# Edits to a minibinder against the cupin from Candidatus Saccharibacteria bacterium

Target, a cupin from Candidatus Saccharibacteria bacterium: MSDSPSAPSFNPRNFDTSPYVKRIEKPWGYELHWVRPGEPYIGKLLHVNAGARLSLQLHDLKQESWLLISGQAAVIWEDSSGKLIETELQPGWGYSTRIGQKHRLKGITDADIIEVSTPEAGTTYRLEDDYARPDETPEQRKKERGE

Starting minibinder: GAGPLTPDEQREFDEQQRRPARILRQQVELGNIDEAQARAIFRLRAERFLREHGRPEEAADAVLRAAARRLPPADREFLERVL

Predicted complex (target, then binder):
């Protein structure tokens, strides 16, 4: 048996192998938050009911990327000229927002979308909302999620 | 003191800008947004704070300049530059 260079080793006492998920109900469907609070990134599954739309919104401190997993969905969002356009999500392709970019996901059929994002921070400003919801501030988010 | 915020309100606002200033500076450094976009986000946040406290939103730049003085040097220089 030949000796290989030693890999570094670390104290494993804080290594955690348990699974995690938290379900959050939304009027357009639901979210599964599968990354624990406090991680340096966010991962969610968005289930969007057929015909339902998220708010037209922007985030002041968060940017997001989406991957369509099942069903059909589209995003209405600002292009580089500031015009709102509609883009149908193609399976296998990533779609990314920037901080301050207006965007609205919608379900064409029931759809599942993976969202990854920078850490939870700031406010979601709802510019139009089919459900008359207010902006989601950090305080509102903590209250609604029991955090 | 006829500032747009009371001293307690300004201290609250100042503290609330510490993380956003760092985030937006890093976003500009990465090329994800430019300085004009960062300025617009700072103003949006300041205008919301002023509105929620019943103060004129036109004071956004003034309250941001006051908040900048309470930031670590790199974040202060960034905020002052983008305003």
């Amino acid at each position: 048996m030949s000796d290989s260079p030693s890999a570094p080793s670390f104290n494993p006492r804080n290594f955690d192998t348990s699974p995690y998920v938290k379900r959050i109900e939304k009027p357009w469907g639901y979210e599964l938050h599968w990354v624990r609070p406090g991680e340096p990134y966010i991962g969610k599954l968005l289930h969007v009911n057929a015909g339902a739309r998220l708010s037209l919104q922007l985030h002041d401190l968060k940017q997001e990327s989406w991957l369509l997993i099942s069903g059909q969905a589209a995003v209405i969002w600002e292009d580089s000229s500031g015009k709102l356009i509609e883009t149908e999500l193609q399976p296998g392709w990533g779609y990314s927002t920037r901080i301050g970019q207006k965007h609205r996901l919608k379900g064409i059929t029931d759809a599942d979308i993976i969202e990854v994002s920078t850490p939870e921070a700031g406010t979601t400003y709802r510019l139009e909302d089919d459900y008359a919801r207010p902006d989601e501030t950090p305080e509102q988010r903590k209250k609604e999620r029991g955090e | 003191g006829a500032g747009p915020l009371t001293p307690d309100e300004q201290r609250e606002f100042d503290e609330q800008q510490r993380r956003p200033a760092r985030i937006l500076r890093q976003q500009v450094e990465l090329g994800n947004i430019d300085e004009a976009q960062a300025r617009a986000i700072f103003r949006l946040r300041a205008e919301r704070f002023l509105r929620e406290h019943g103060r004129p939103e036109e004071a956004a730049d003034a309250v941001l300049r006051a908040a900048a003085r309470r930031l670590p040097p790199a974040d202060r220089e960034f905020l002052e530059r983008v305003l």

The structures and the outcomes below are alike computed by a structure prediction model; no assay has measured any of the binding described.

## R19L, N32G and V63A

The first candidate carried three edits to the starting design. In helix 1, R19 lay at the edge of the target's P119, E120 and A121. In the loop that follows, the side chain of N32 hydrogen-bonded to the target's Q63, while its backbone bonded to R98, against which the residue also packed. V63, in helix 3, had no steady target contact. The candidate was inferior by the score, so the starting design remained the current lead. The model gave no reliable placement, and no new contacts can be read. Glycine has no side chain to replace that of N32, which may have contributed, but the three edits cannot be separated.

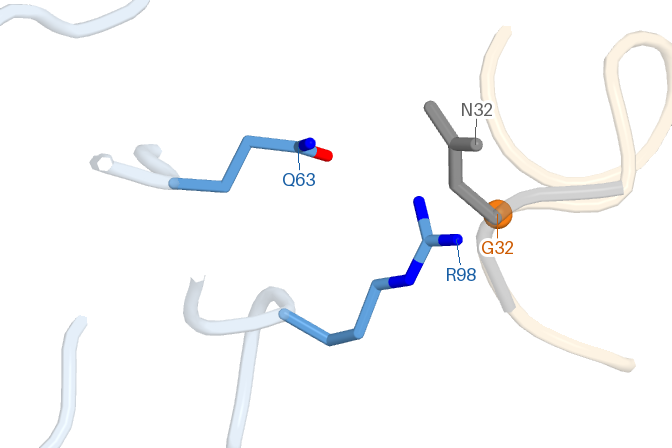
Close-up of N32G with the target's Q63 and R98; the old side chain is gray, the new one orange and the target's residues blue. In every panel, a dashed line is a polar contact in that particular model; a bond that most other predictions lack is treated as absent in the text.

## R45Y

R45, in helix 2, packed against the target's D60 and formed a salt bridge with it. This edit put tyrosine there. By the score the candidate was far inferior, and R45 stayed. The predicted complex was too uncertain to show what Y45 touched. The likely reason is charge: tyrosine is large enough to reach a neighbor but has no positive charge to pair with D60.

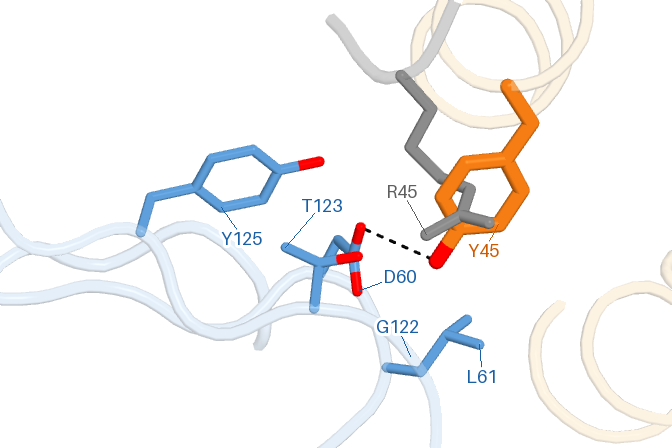
Close-up of R45Y with the target's D60, L61, G122, T123 and Y125.

## L24N

L24, in helix 1, packed on the target's L61 and I99, both hydrophobic. The edit replaced it with asparagine, similar in size but polar. The result was far inferior by the score, leaving the current lead unchanged. Again no trustworthy pose emerged. Asparagine's polar amide is probably a poor partner for two greasy side chains.

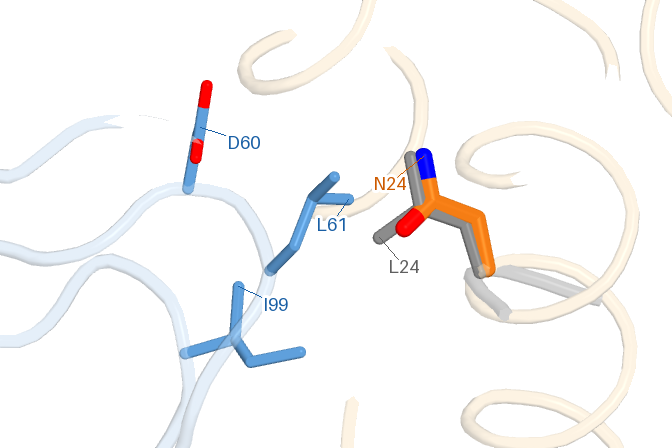
Close-up of L24N, laid onto the earlier design's pose, with the target's D60, L61 and I99.

## I33V

I33, in the loop after helix 1, only grazed the target's I99. Valine keeps the branched, hydrophobic character of isoleucine but is one carbon shorter. The candidate proved inferior by the score, and I33 was kept. With no dependable pose, the new contacts are unknown. The lost carbon may matter, though so light a contact explains little.

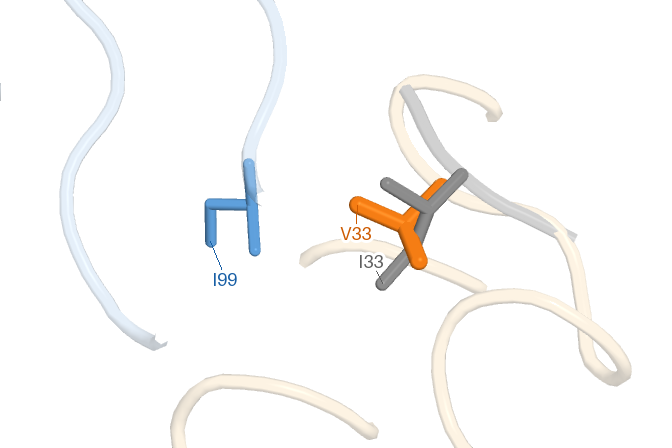
Close-up of I33V, laid onto the earlier design's pose, with the target's I99.

## N32L and E35D

In the current lead, N32 still had its side-chain hydrogen bond to the target's Q63, its backbone hydrogen bond to R98 and its packing on R98. E35, near the start of helix 2, had no steady target contact. The edits made these leucine and aspartate. This candidate was superior by the score, and both edits were carried forward. L32 kept the backbone bond and the packing on R98 but lost the bond to Q63. Elsewhere, the side chain of R19 now hydrogen-bonded to the backbone of E120, and R19 packed on A121. Leucine may suit the packing role better than asparagine, but the share due to E35D is unknown.

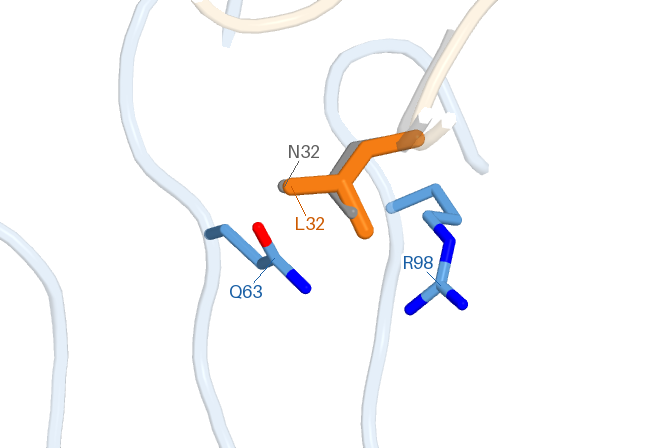
Close-up of N32L with the target's Q63 and R98.

## Q26E

Q26, in helix 1, had no steady contact with the target. The edit to glutamate kept nearly the same size and added a negative charge. By the score the new candidate was superior, so E26 joined L32 and D35 in the current lead. E26 did not touch the target either, and R19 lost its packing on A121. The contacts therefore do not explain the gain.

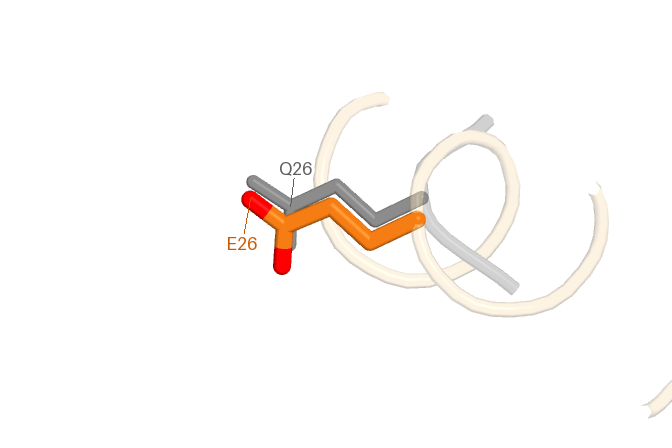
Close-up of Q26E, with no target residue close enough to be drawn.

## P20A, R48H and E77R

P20, in helix 1, packed on the target's L61. R48, in helix 2, packed on Y125 and D135 and formed a salt bridge with D135. E77, in helix 4, had no steady target contact. The three edits together gave a candidate far superior by the score, and all were carried forward. A20 still packed on L61. H48 packed on Y125 and replaced the salt bridge with a hydrogen bond to D135, while R77 remained free of the target. R19 regained its packing on A121, but E12 now sat near the target's E139, a pairing of like charges. Histidine's aromatic ring may suit Y125, although nothing here isolates its effect from those of A20 and R77.

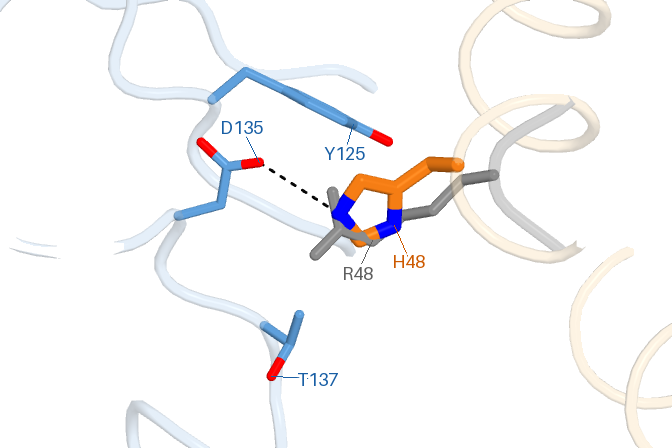
Close-up of R48H with the target's Y125, D135 and T137.

## D14T, Q17E and A66R

D14 and Q17, in helix 1, and A66, in helix 3, all lacked steady target contacts. Their replacements were threonine, glutamate and arginine. The score placed the candidate level with the current lead, which was retained. None of the new residues gained a steady contact, consistent with positions that the target hardly senses, though opposing effects could also have canceled.

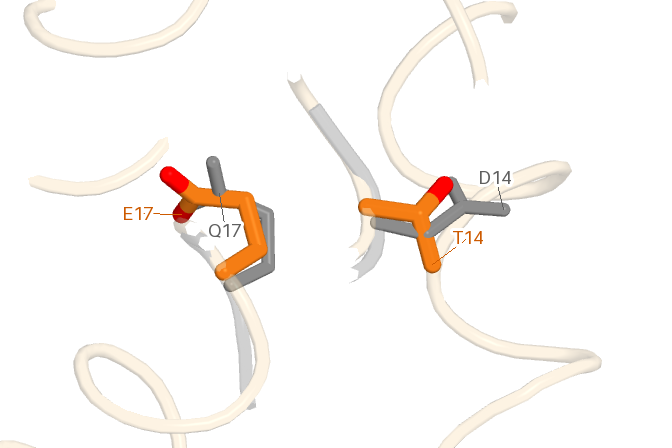
Close-up of D14T and Q17E, with no target residue close enough to be drawn.

## L5P, V63A and R69P

L5, in the loop before helix 1, and V63 and R69, both in helix 3, made no steady target contacts. The edits introduced proline at 5 and 69 and alanine at 63. This candidate was inferior by the score and was not carried forward. The new residues did not touch the target, yet R19 lost both its hydrogen bond to the backbone of E120 and its packing on A121. Proline commonly disturbs helices, so R69P is one possible cause among the three edits.

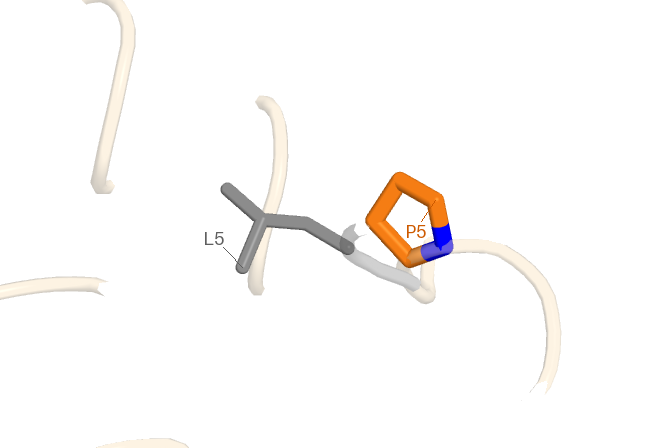
Close-up of L5P, with no target residue close enough to be drawn.

## E15A and E58D

E15, in helix 1, and E58, in helix 3, stood clear of the target. One edit removed a charge; the other kept the charge on a shorter side chain. By the score, the candidate and the current lead were about equal, and the lead was kept. A15 and D58 also made no steady target contact, which fits the lack of any clear effect.

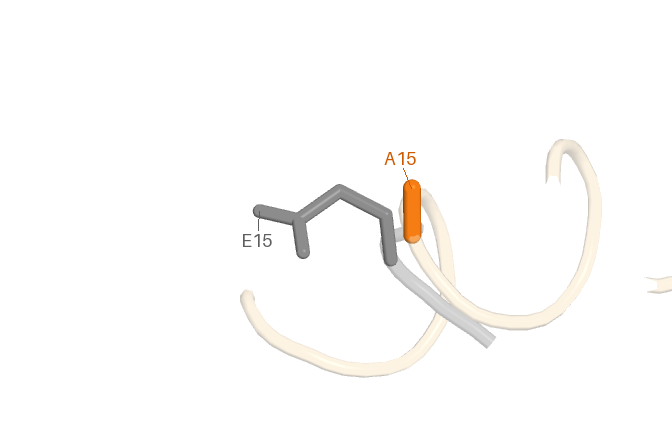
Close-up of E15A, with no target residue close enough to be drawn.

## A20L and L24A

In the current lead, A20 packed on the target's L61, and L24 packed on L61 and I99. These edits exchanged the two residues, moving the larger side chain from 24 to 20. The outcome was far inferior by the score, and the original order stayed. The model did not settle on a pose. Alanine at 24 is probably too small to fill leucine's place, but a bulkier residue at 20 could also have contributed.

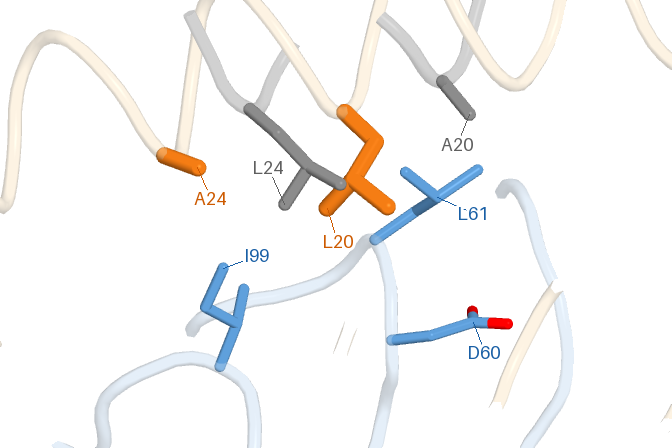
Close-up of A20L and L24A with the target's D60, L61 and I99.

## V63A

V63, in helix 3, had no steady target contact. Here its edit to alanine was made alone. The candidate was inferior by the score, so V63 was retained. A63 did not touch the target, but R19 again lost its hydrogen bond to the backbone of E120 and its packing on A121. The effect must be indirect; the smaller side chain may pack less well within the binder.

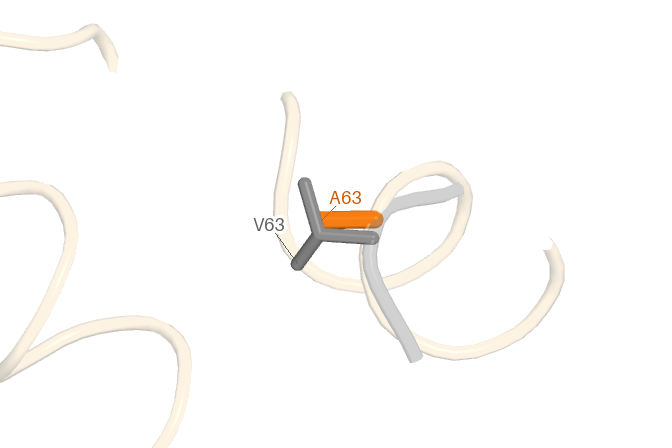
Close-up of V63A, with no target residue close enough to be drawn.

## A20G, I41T and E52R

A20 packed on the target's L61. In helix 2, I41 packed on D60 and I99, while E52 brushed T137. The edits brought in glycine, threonine and arginine. Judged by the score, the candidate was inferior, and none of the edits was kept. G20 made only slight contact with L61, T41 kept D60 but lost I99, and R52 gained packing on T137. L24 also lost I99, and L32 lost its packing on R98. Less hydrophobic surface around I99 is a plausible cause, though the edits cannot be separated.

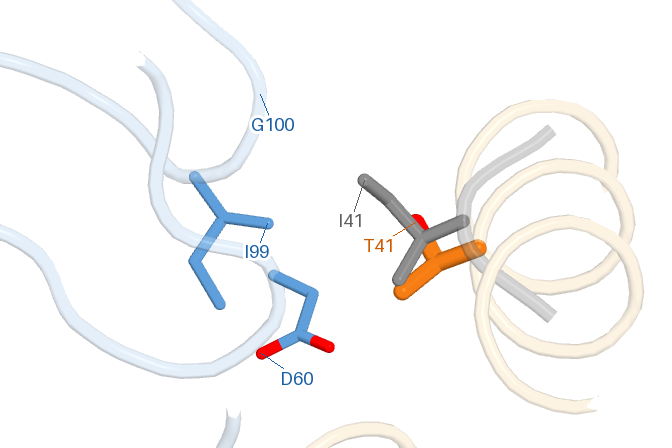
Close-up of I41T with the target's D60, I99 and G100.

## R19E, A20P and L32N

R19's side chain hydrogen-bonded to the backbone of the target's E120, and R19 packed on A121. A20 packed on L61; L32 packed on R98 and held it through a backbone hydrogen bond. The edits reversed the charge at 19 and restored the starting residues at 20 and 32. The candidate was far inferior by the score, and the current lead stood. E19 had only a faint contact with A121, and N32 only faint ones with Q63 and R98. P20 still packed on L61, but R45 no longer did. An acidic residue near E120 may be unfavorable, though the loss cannot be assigned to one edit.

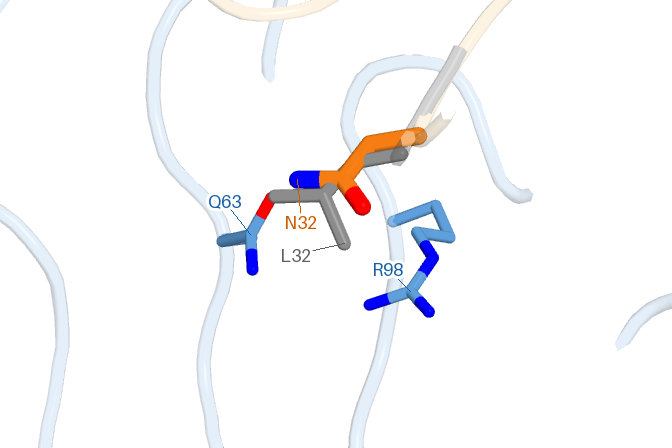
Close-up of L32N with the target's Q63 and R98.

## R45H

In the current lead, R45 packed on the target's D60 and L61 and kept its salt bridge with D60. The edit replaced it with histidine. This was far inferior by the score, and arginine was retained. No firm pose was available to show new contacts. Histidine is shorter and usually mostly uncharged near neutral pH, so it probably pairs less well with D60.

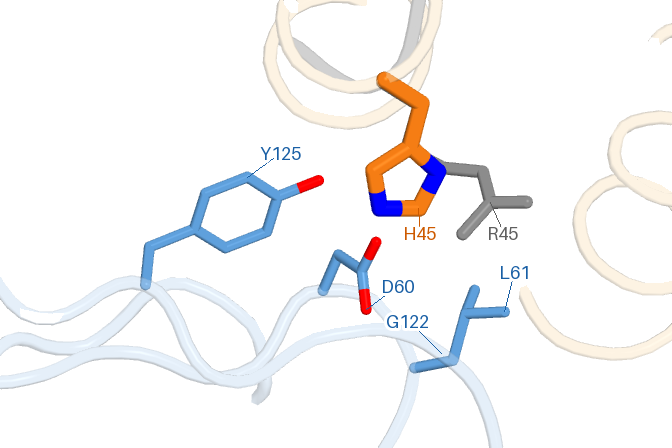
Close-up of R45H, laid onto the earlier design's pose, with the target's D60, L61, G122 and Y125.

## L44S

L44, in helix 2, packed on the target's Y125. Serine is smaller and polar. By the score the candidate was far inferior, and L44 remained. S44 had no steady target contact, and the losses spread: L24 from I99, L32 from R98 and I41 from D60. Serine probably offers too little hydrophobic surface to cover Y125.

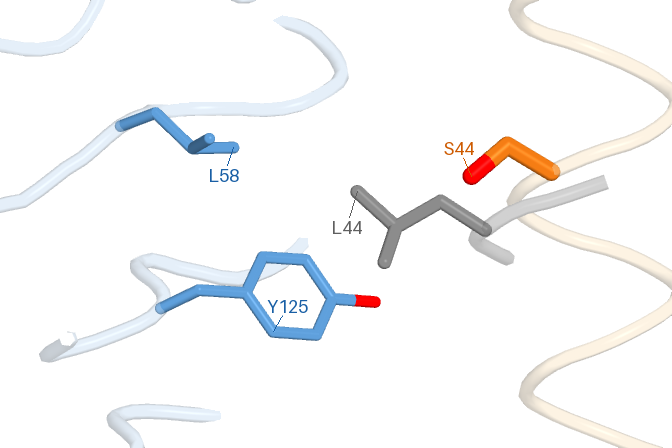
Close-up of L44S with the target's L58 and Y125.

## R45G

R45 again began with its packing on the target's D60 and L61 and its salt bridge with D60. Glycine removed the side chain altogether. The candidate was far inferior by the score and was set aside. G45 only skimmed Y125, although H48 gained packing on D135. Losing the charge and reach of arginine is the likely reason.

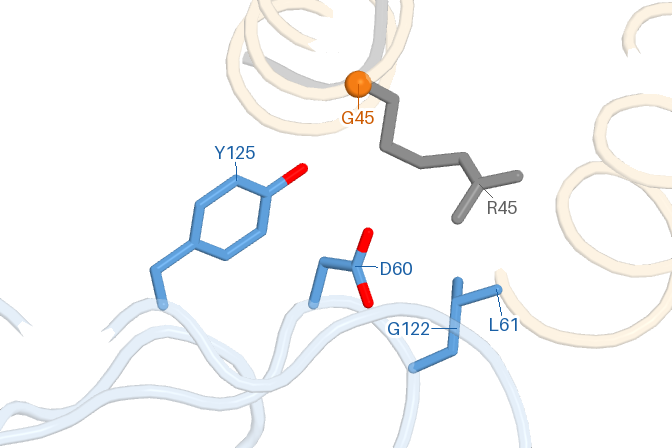
Close-up of R45G with the target's D60, L61, G122 and Y125.

## The final design

The overall best was the candidate carrying P20A, Q26E, N32L, E35D, R48H and E77R, far superior to the starting design by the score. Its predicted interface is confident.

Final design: GAGPLTPDEQREFDEQQRRAARILREQVELGLIDDAQARAIFRLRAEHFLREHGRPEEAADAVLRAAARRLPPADRRFLERVL

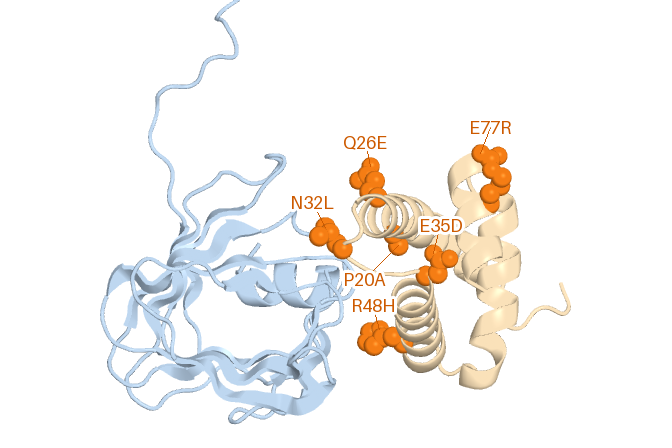
The whole final complex, with the target in pale blue, the binder in pale orange and the side chains that differ from the start as orange spheres.

## What this target wants from a binder

The predictions favor a hydrophobic patch flanked by charged and polar contacts. L24 should stay a large hydrophobic residue against L61 and I99: asparagine alone was far inferior, as was alanine when paired with A20L. L44 should likewise cover Y125, where serine failed by a wide margin. I41 probably serves the same patch, but its threonine edit came with others.

The clearest polar requirement is arginine at 45, facing D60. Tyrosine, histidine and glycine were each far inferior there. Arginine at 19 is predicted to reach the backbone of E120, and an acidic replacement looks risky, though it was never examined alone.

At 32, leucine against R98 is favored over asparagine, with the doubt that other edits always accompanied the change. Small alanine at 20 and histidine at 48, near Y125 and D135, belong to the best design, but their separate worth is unknown.

Residues away from the target also count. V63 should not be trimmed to alanine, and I33, barely in contact, is best left as isoleucine. Q26E was favorable for reasons the contacts do not show. The closeness of E12 to the target's E139 remains a possible weakness that no edit addressed.